Mutating a minibinder against a Shewanella acetyltransferase

The target is ribosomal-protein-serine acetyltransferase from Shewanella.

Target sequence: MIALYTDRLVIRTIQQNDWSNVLAINSDQTVLTHIRPVTSTADIESTFKQRLEPWSYDSGEWLTLIIETIQDKTFVGLTGFYKESEAMNRAEVGYLISPNQQGLGYGTESLKEVIDWGIHEFNIQKFIGYCAVDNIGSAQVMRKCGFIQEGLLRQNHQIGDRQIDEYLFGLLQSDIRI

Starting binder: MKEEIRELIEKVKKGDEKAFKKFKKFLKEYADSKDSILSVGIRELLERSKGGFEKKRRRYLGIFKELEKELE

Folding the sequences together gives this model.
């Protein structure tokens, strides 16, 4: 069980009763427009069931955490990471924020806490993230968390029939001061 | 008991370092006696809290909000 508290948020282990929120955010084309196509409910459910299983960093599987407000338990989104490189102890981060919860600083607030926790628990040496060049909000979250753009990767991801350019962002453990 | 904890929270919000040390002792005892999402969050925060007093105080603000609800 994971539970991380910030000023306004709790970031916690995904649970069975989160299904309706997880389905809703993964079915929202406006959320996924820069990330991936919306898939079938059956595909979303299959992934959800996998994410309910006990997680370990060494498994290399995605950690999926629920972001909620402390005040009224409003669902904000999903966040997490996975061990992208065993040799380098490097993790790739990812997050989705519900449309009605965007623009409130929750992406930045939650990701900072998850990174701090990941460093403490797993001694993660570097975090990376990709975002579409047109995903201005995601790029801003990355920069506010202290990530540095390390590349512009031309035609690096396909969404439906579109080939999209992506920024590659990196954040070293040594970039973070406590 | 409840009133004492509310006073301690208010003192910590105002920057009272002695109150913060007492509050952390209470939080440890609280987390050891409970099995909840909040108790997990308290243990994580106590294990990771480093740095100066003001930086630590800000990290506990969410915990204060949750505890104040439970004291009502």
């Amino acid at each position: 069980m994971i539970a991380l508290y910030t000023d306004r948020l709790v970031i916690r282990t995904i649970q069975q009763n989160d299904w309706s929120n997880v389905l809703a955010i993964n079915s929202d084309q406006t959320v996924l427009t820069h990330i991936r196509p919306v898939t079938s409910t059956a595909d979303i459910e299959s992934t959800f069931k996998q994410r309910l299983e006990p997680w370990s960093y060494d498994s290399g599987e995605w950690l999926t955490l629920i972001i909620e407000t402390i005040q009224d338990k409003t669902f904000v989104g999903l966040t997490g990471f996975y061990k992208e490189s065993e040799a380098m102890n490097r993790a790739e981060v990812g997050y989705l924020i519900s449309p009605n919860q965007q623009g409130l600083g929750y992406g930045t607030e939650s990701l900072k806490e998850v990174i701090d926790w990941g460093i403490h628990e797993f001694n993660i040496q570097k975090f990376i993230g990709y975002c579409a060049v047109d995903n201005i909000g995601s790029a801003q979250v990355m920069r506010k968390c202290g990530f540095i753009q390390e590349g512009l990767l031309r035609q690096n991801h396909q969404i439906g029939d579109r080939q999209i350019d992506e920024y590659l962002f990196g954040l070293l453990q040594s970039d973070i001061r406590i | 008991m409840k009133e004492e904890i509310r006073e301690l929270i208010e003192k910590v919000k105002k920057g009272d370092e002695k109150a913060f040390k007492k509050f952390k002792k209470f939080l440890k005892e609280y987390a050891d006696s409970k099995d909840s999402i909040l108790s997990v969050g308290i243990r994580e925060l106590l294990e990771r809290s480093k740095g100066g007093f003001e930086k630590k105080r800000r990290r506990y603000l969410g915990i204060f909000k949750e505890l104040e609800k439970e004291l009502e």

All structures and binding effects described here are computed predictions, and none has been measured.

Q: What does L61F+I63K do to the starting binder, the first parent?

A: It is expected to reduce affinity sharply, so the parent stays. In the binder's fourth helix, L61 rests against target D7 and I63 against target Y5. The mutant cannot be placed reliably on the target. A charged lysine may suit the tyrosine ring poorly, but the bulkier F61 could also be responsible.

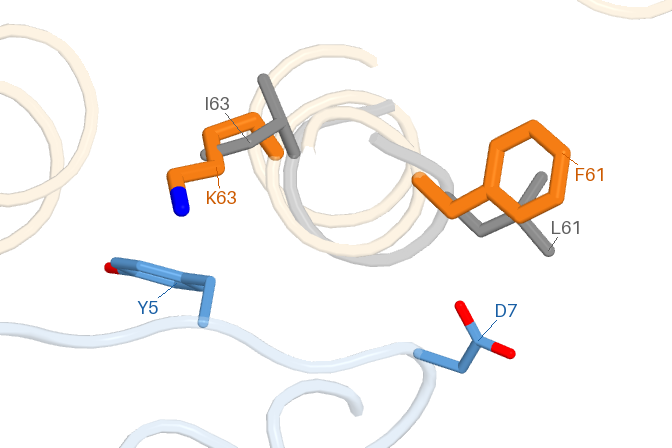
L61F+I63K near target Y5 and D7, with old side chains gray, new ones orange and target residues blue. These views use one predicted model apiece and draw its polar contacts as dashes; the text counts only contacts that most of the models share.

Q: How does E44K+E47N fare?

A: The pair is predicted to be very harmful and is dropped. Both glutamates, in binder helix 3, lie near the like-charged target E121, and E44 also touches target L4 and hydrogen-bonds to W117. Removing their charges might ease repulsion, yet no dependable bound structure emerges to show what goes amiss.

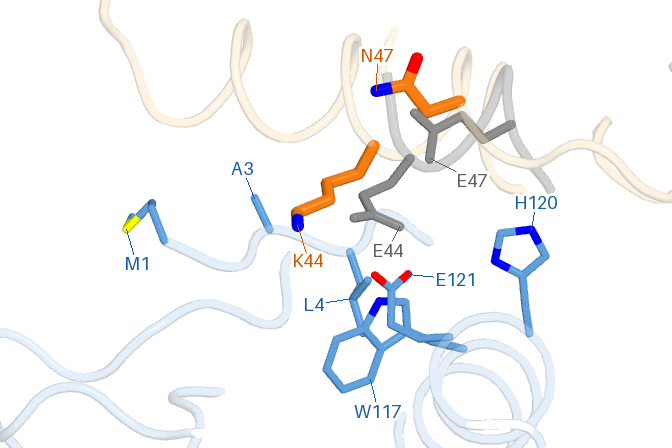
E44K+E47N beside target L4, W117, H120 and E121.

Q: What about E47A+E66Q?

A: This design is expected to enhance affinity and becomes the parent. A47 removes a negative charge near target E121, and its backbone hydrogen-bonds to target H120. Q66 stays against target Y5 but gives up the salt bridge to K73. Binder R58 gains packing and a backbone hydrogen bond with target D7, while binder G62 loses its bond to target T6. Relief of repulsion is a plausible cause, though neither mutation is tested alone.

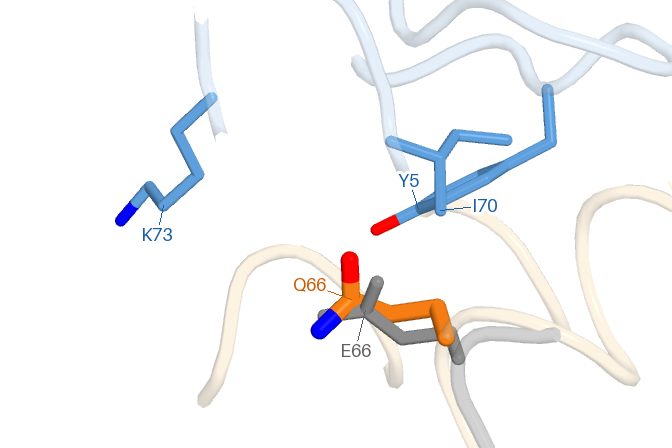
E66Q with target Y5, I70 and K73.

Q: What follows from R48N+I63T?

A: By the model, binding becomes much less likely, and the parent is kept. Binder R48 forms salt bridges with target E113 and D116 and lies against W117 and H120. The short, neutral asparagine retains only H120, and binder A47 loses its hydrogen bond. Since T63 still meets target Y5, the missing arginine seems the likelier cause.

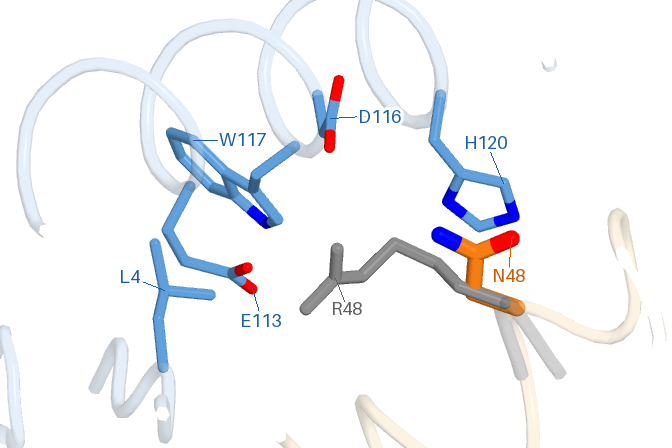
R48N facing target E113, D116, W117 and H120.

Q: How does E44M+R59M+K69D compare with the parent?

A: A large loss of affinity is predicted, so it is set aside. In the parent, E44 hydrogen-bonds to target W117, R59 pairs with target E113 and D116, and K69 bonds to the backbone of target I70 and Q71. The mutant has no trustworthy placement. Methionine cannot form salt bridges, and aspartate cannot donate hydrogen bonds to backbone carbonyls, so several losses may add up.

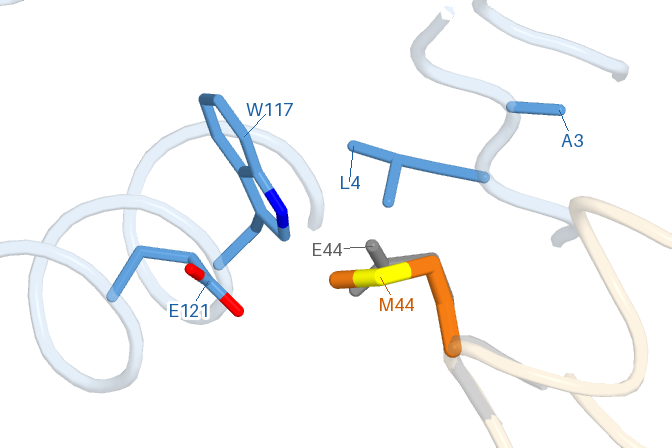
E44M, overlaid on the earlier design's pose, near target L4, W117 and E121.

Q: What is the effect of R59H+L61K?

A: It is predicted to be harmful and is not kept. H59 only grazes target E113 and D116, probably being too short and too weakly charged to replace arginine's salt bridges. K61 sits more closely against target D7 than leucine does, but D7 loses its contacts with binder R58 and its salt bridge with binder K65.

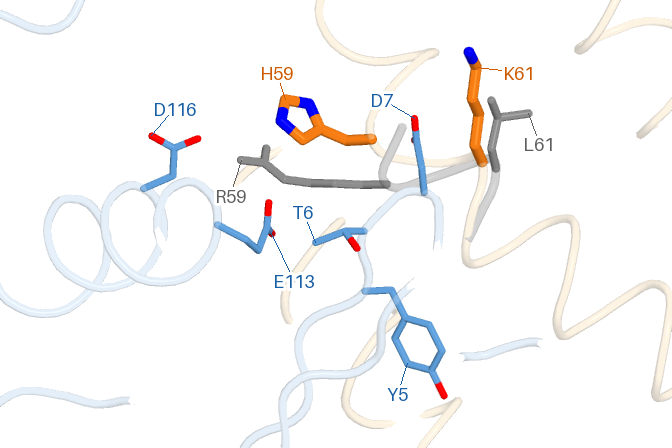
R59H+L61K with target D7, E113 and D116.

Q: And E44S+R59K?

A: The pair is predicted to be harmless but no improvement, leaving the parent in place. K59 preserves the salt bridges to target E113 and D116, suggesting that positive charge is what matters here. S44 gives up packing against target L4 and the bond to W117, but also removes a charge near target E121. These effects may offset one another.

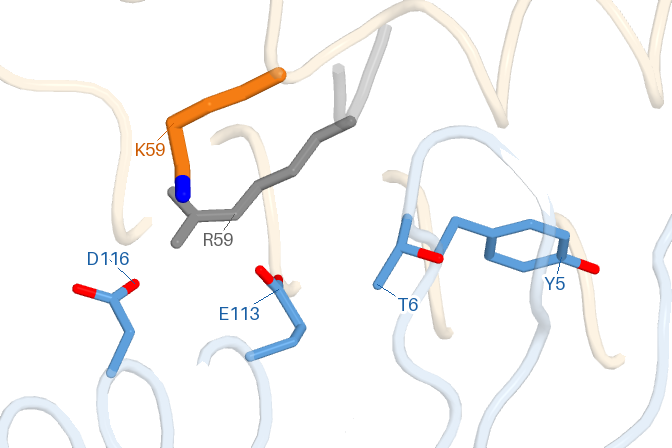
R59K beside target E113 and D116.

Q: What happens with I37W+L61N?

A: Expected affinity is about unchanged, and the parent remains. In binder helix 3, I37 touches target M1, whereas the larger tryptophan also reaches R12, T13 and Q15. N61 gains packing and a hydrogen bond with target D7. The added contacts do not explain the lack of a predicted gain.

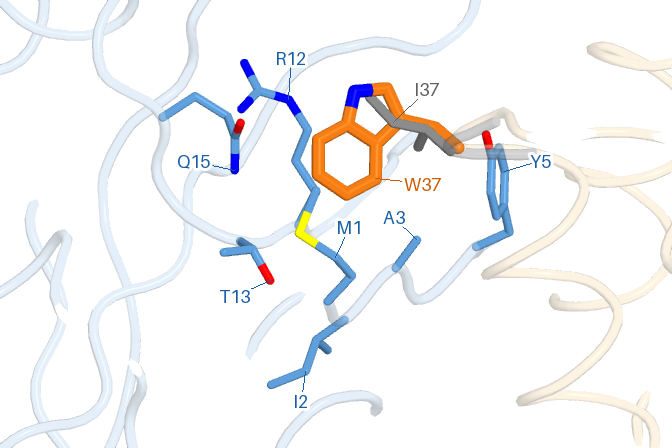
I37W among target M1, R12, T13 and Q15.

Q: Where does R48Q+R59N lead?

A: This design is far less likely to bind, by the model, and is discarded. Both binder arginines pair with target E113 and D116, and with neutral amides in their place no convincing complex is found. Polarity without positive charge appears insufficient for this acidic patch.

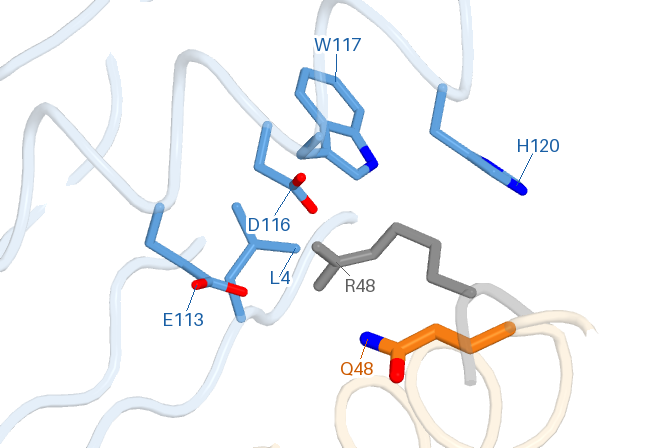
R48Q, overlaid on the earlier design's pose, with target E113, D116, W117 and H120.

Q: What does R59W+L61Y+I63Y do?

A: It is expected to reduce affinity greatly, so the parent stands. Aromatic rings replace the arginine that pairs with target E113 and D116, the leucine near target D7 and the isoleucine on target Y5. The binder's position becomes uncertain. Lost charge and crowding along helix 4 are both possible reasons.

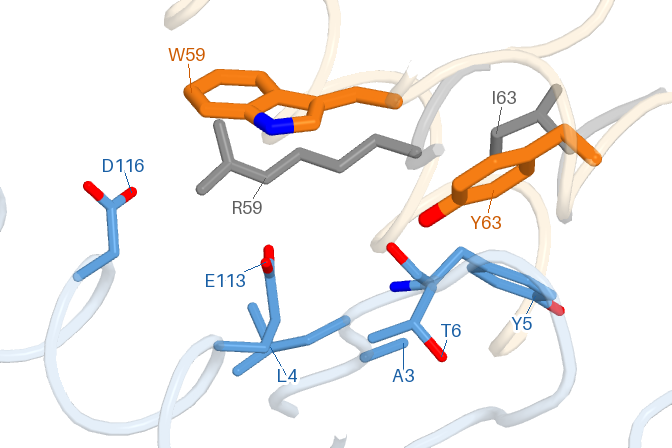
R59W+I63Y, overlaid on the earlier design's pose, near target Y5, E113 and D116.

Q: How does G62T+K69Y turn out?

A: The model finds it very harmful, and it is not carried forward. G62 lies lightly against target Y5, T6, D7 and I70, and threonine adds a hydrogen bond to the T6 backbone. However, Y69 loses lysine's bonds to target I70 and Q71 and finds no lasting partner. Binder R58 and K65 lose their bonds to the target D7 backbone, although R58 gains a salt bridge with D7. Branched threonine may nudge the helix away from this loop.

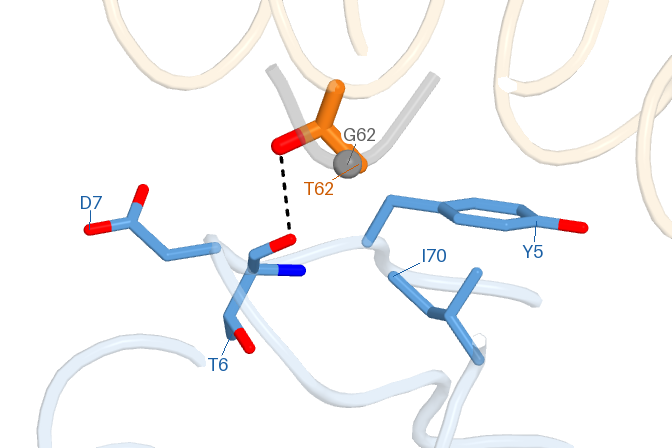
G62T against target Y5, T6, D7 and I70.

Q: What comes of K24L+E44S?

A: It is predicted to be helpful and becomes the new parent. Position 24, in binder helix 2, has no stable target contact before or after. S44 only brushes target A3, L4 and W117 and removes the charge near E121, while binder K55 gains a bond to the backbone of target I178. Reduced repulsion may help, but E44S brings no predicted gain alongside R59K, so either K24L contributes or R59K masks a benefit.

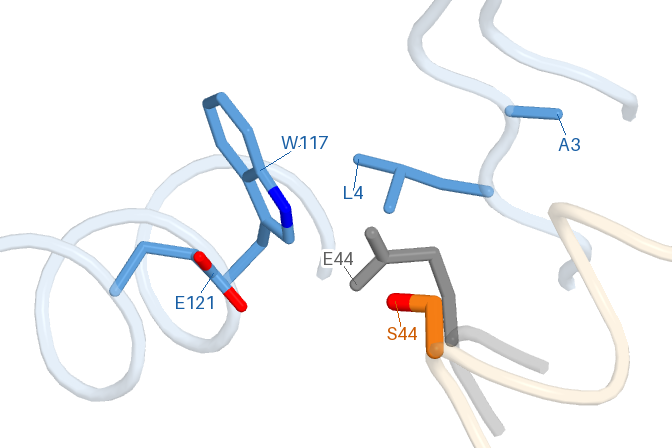
E44S near target A3, L4, W117 and E121.

Q: What about S33A+F64M+K69I?

A: Binding is more likely, by the model, and this design takes over as parent. I69 trades lysine's hydrogen bonds for packing against the same target residues, I70 and Q71. Binder Q66 now also reaches target I70, and binder I37 settles against target M1. Better nonpolar fit may explain the gain, though A33 and M64, which like their predecessors make no consistent target contact, could act through the binder's fold.

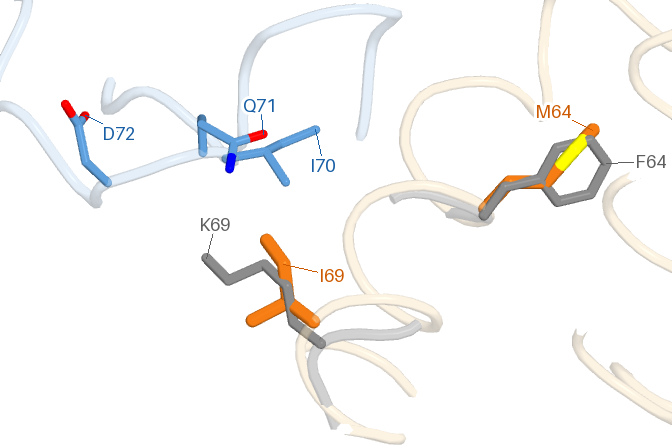
K69I+F64M with target I70, Q71 and D72.

Q: How does L38F+G41L+R48Y fare?

A: Predicted affinity falls steeply, and the parent is retained. In the parent, L38 leans on target Y5, G41 skims target A3 and Y5, and R48 pairs with target E113 and D116. The mutant yields no reliable arrangement. Tyrosine removes the charge, and the extra bulk at 38 and 41 may crowd the target strand.

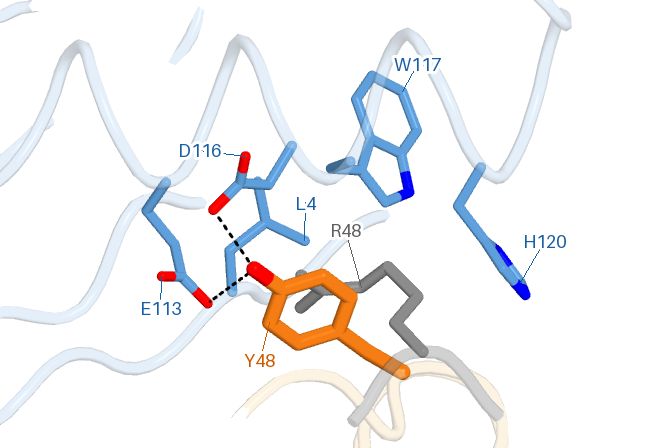
R48Y beside target E113, D116, W117 and H120.

Q: What is the effect of L45V+R48M+Q66I?

A: It is predicted to be strongly harmful and is rejected. M48 still lies against target D116, W117 and H120 but forms no salt bridges, suggesting that packing cannot replace the charge. V45 loses leucine's faint contact with target E113. I66 keeps target Y5 and I70, while binder I69 loses target I70 and Q71, so the blame may be shared.

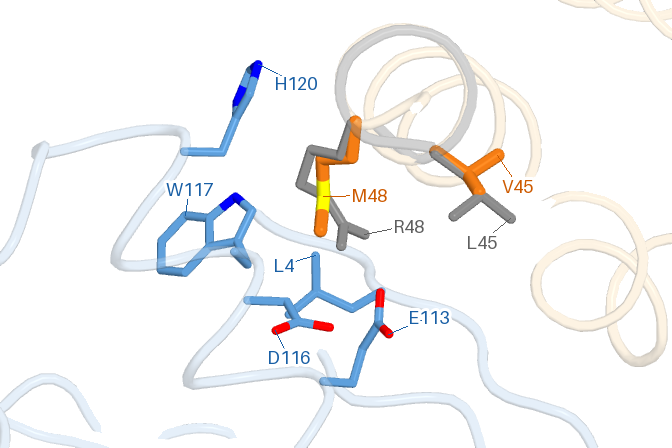
R48M+L45V with target E113, D116, W117 and H120.

Q: Which design is best overall?

A: The one carrying K24L+S33A+E44S+E47A+F64M+E66Q+K69I, which is far more likely to bind than the start, by the model, and has a confidently predicted interface.

Final binder: MKEEIRELIEKVKKGDEKAFKKFLKFLKEYADAKDSILSVGIRSLLARSKGGFEKKRRRYLGIMKQLEIELE

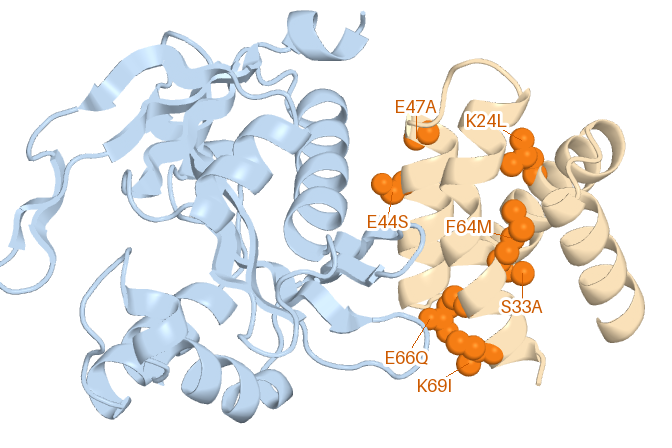
The final complex, with the target pale blue, the binder pale orange and side chains that differ from the start as orange spheres.

Q: What does this target want from a binder?

A: The predictions favor long, positive side chains facing target E113 and D116: arginine at binder position 48, where it also covers target W117 and H120, and arginine or perhaps lysine at 59. Every design that removes either charge is predicted to bind less well, though always with other mutations present. Aliphatic binder residues I37, L38, V40 and I63 cover the target's stretch from M1 to Y5. The favored design also has G62 bonded to the target T6 backbone, K65 paired with target D7, Q66 against target Y5 and I70, and I69 against target I70 and Q71.

Near target E121, the predictions favor small neutral residues, serine at binder position 44 and alanine at 47. They argue against the combinations that put lysine or methionine at 44, replace I63 or enlarge the glycines at 41 and 62, and they show no gain from the extra contacts of I37W+L61N.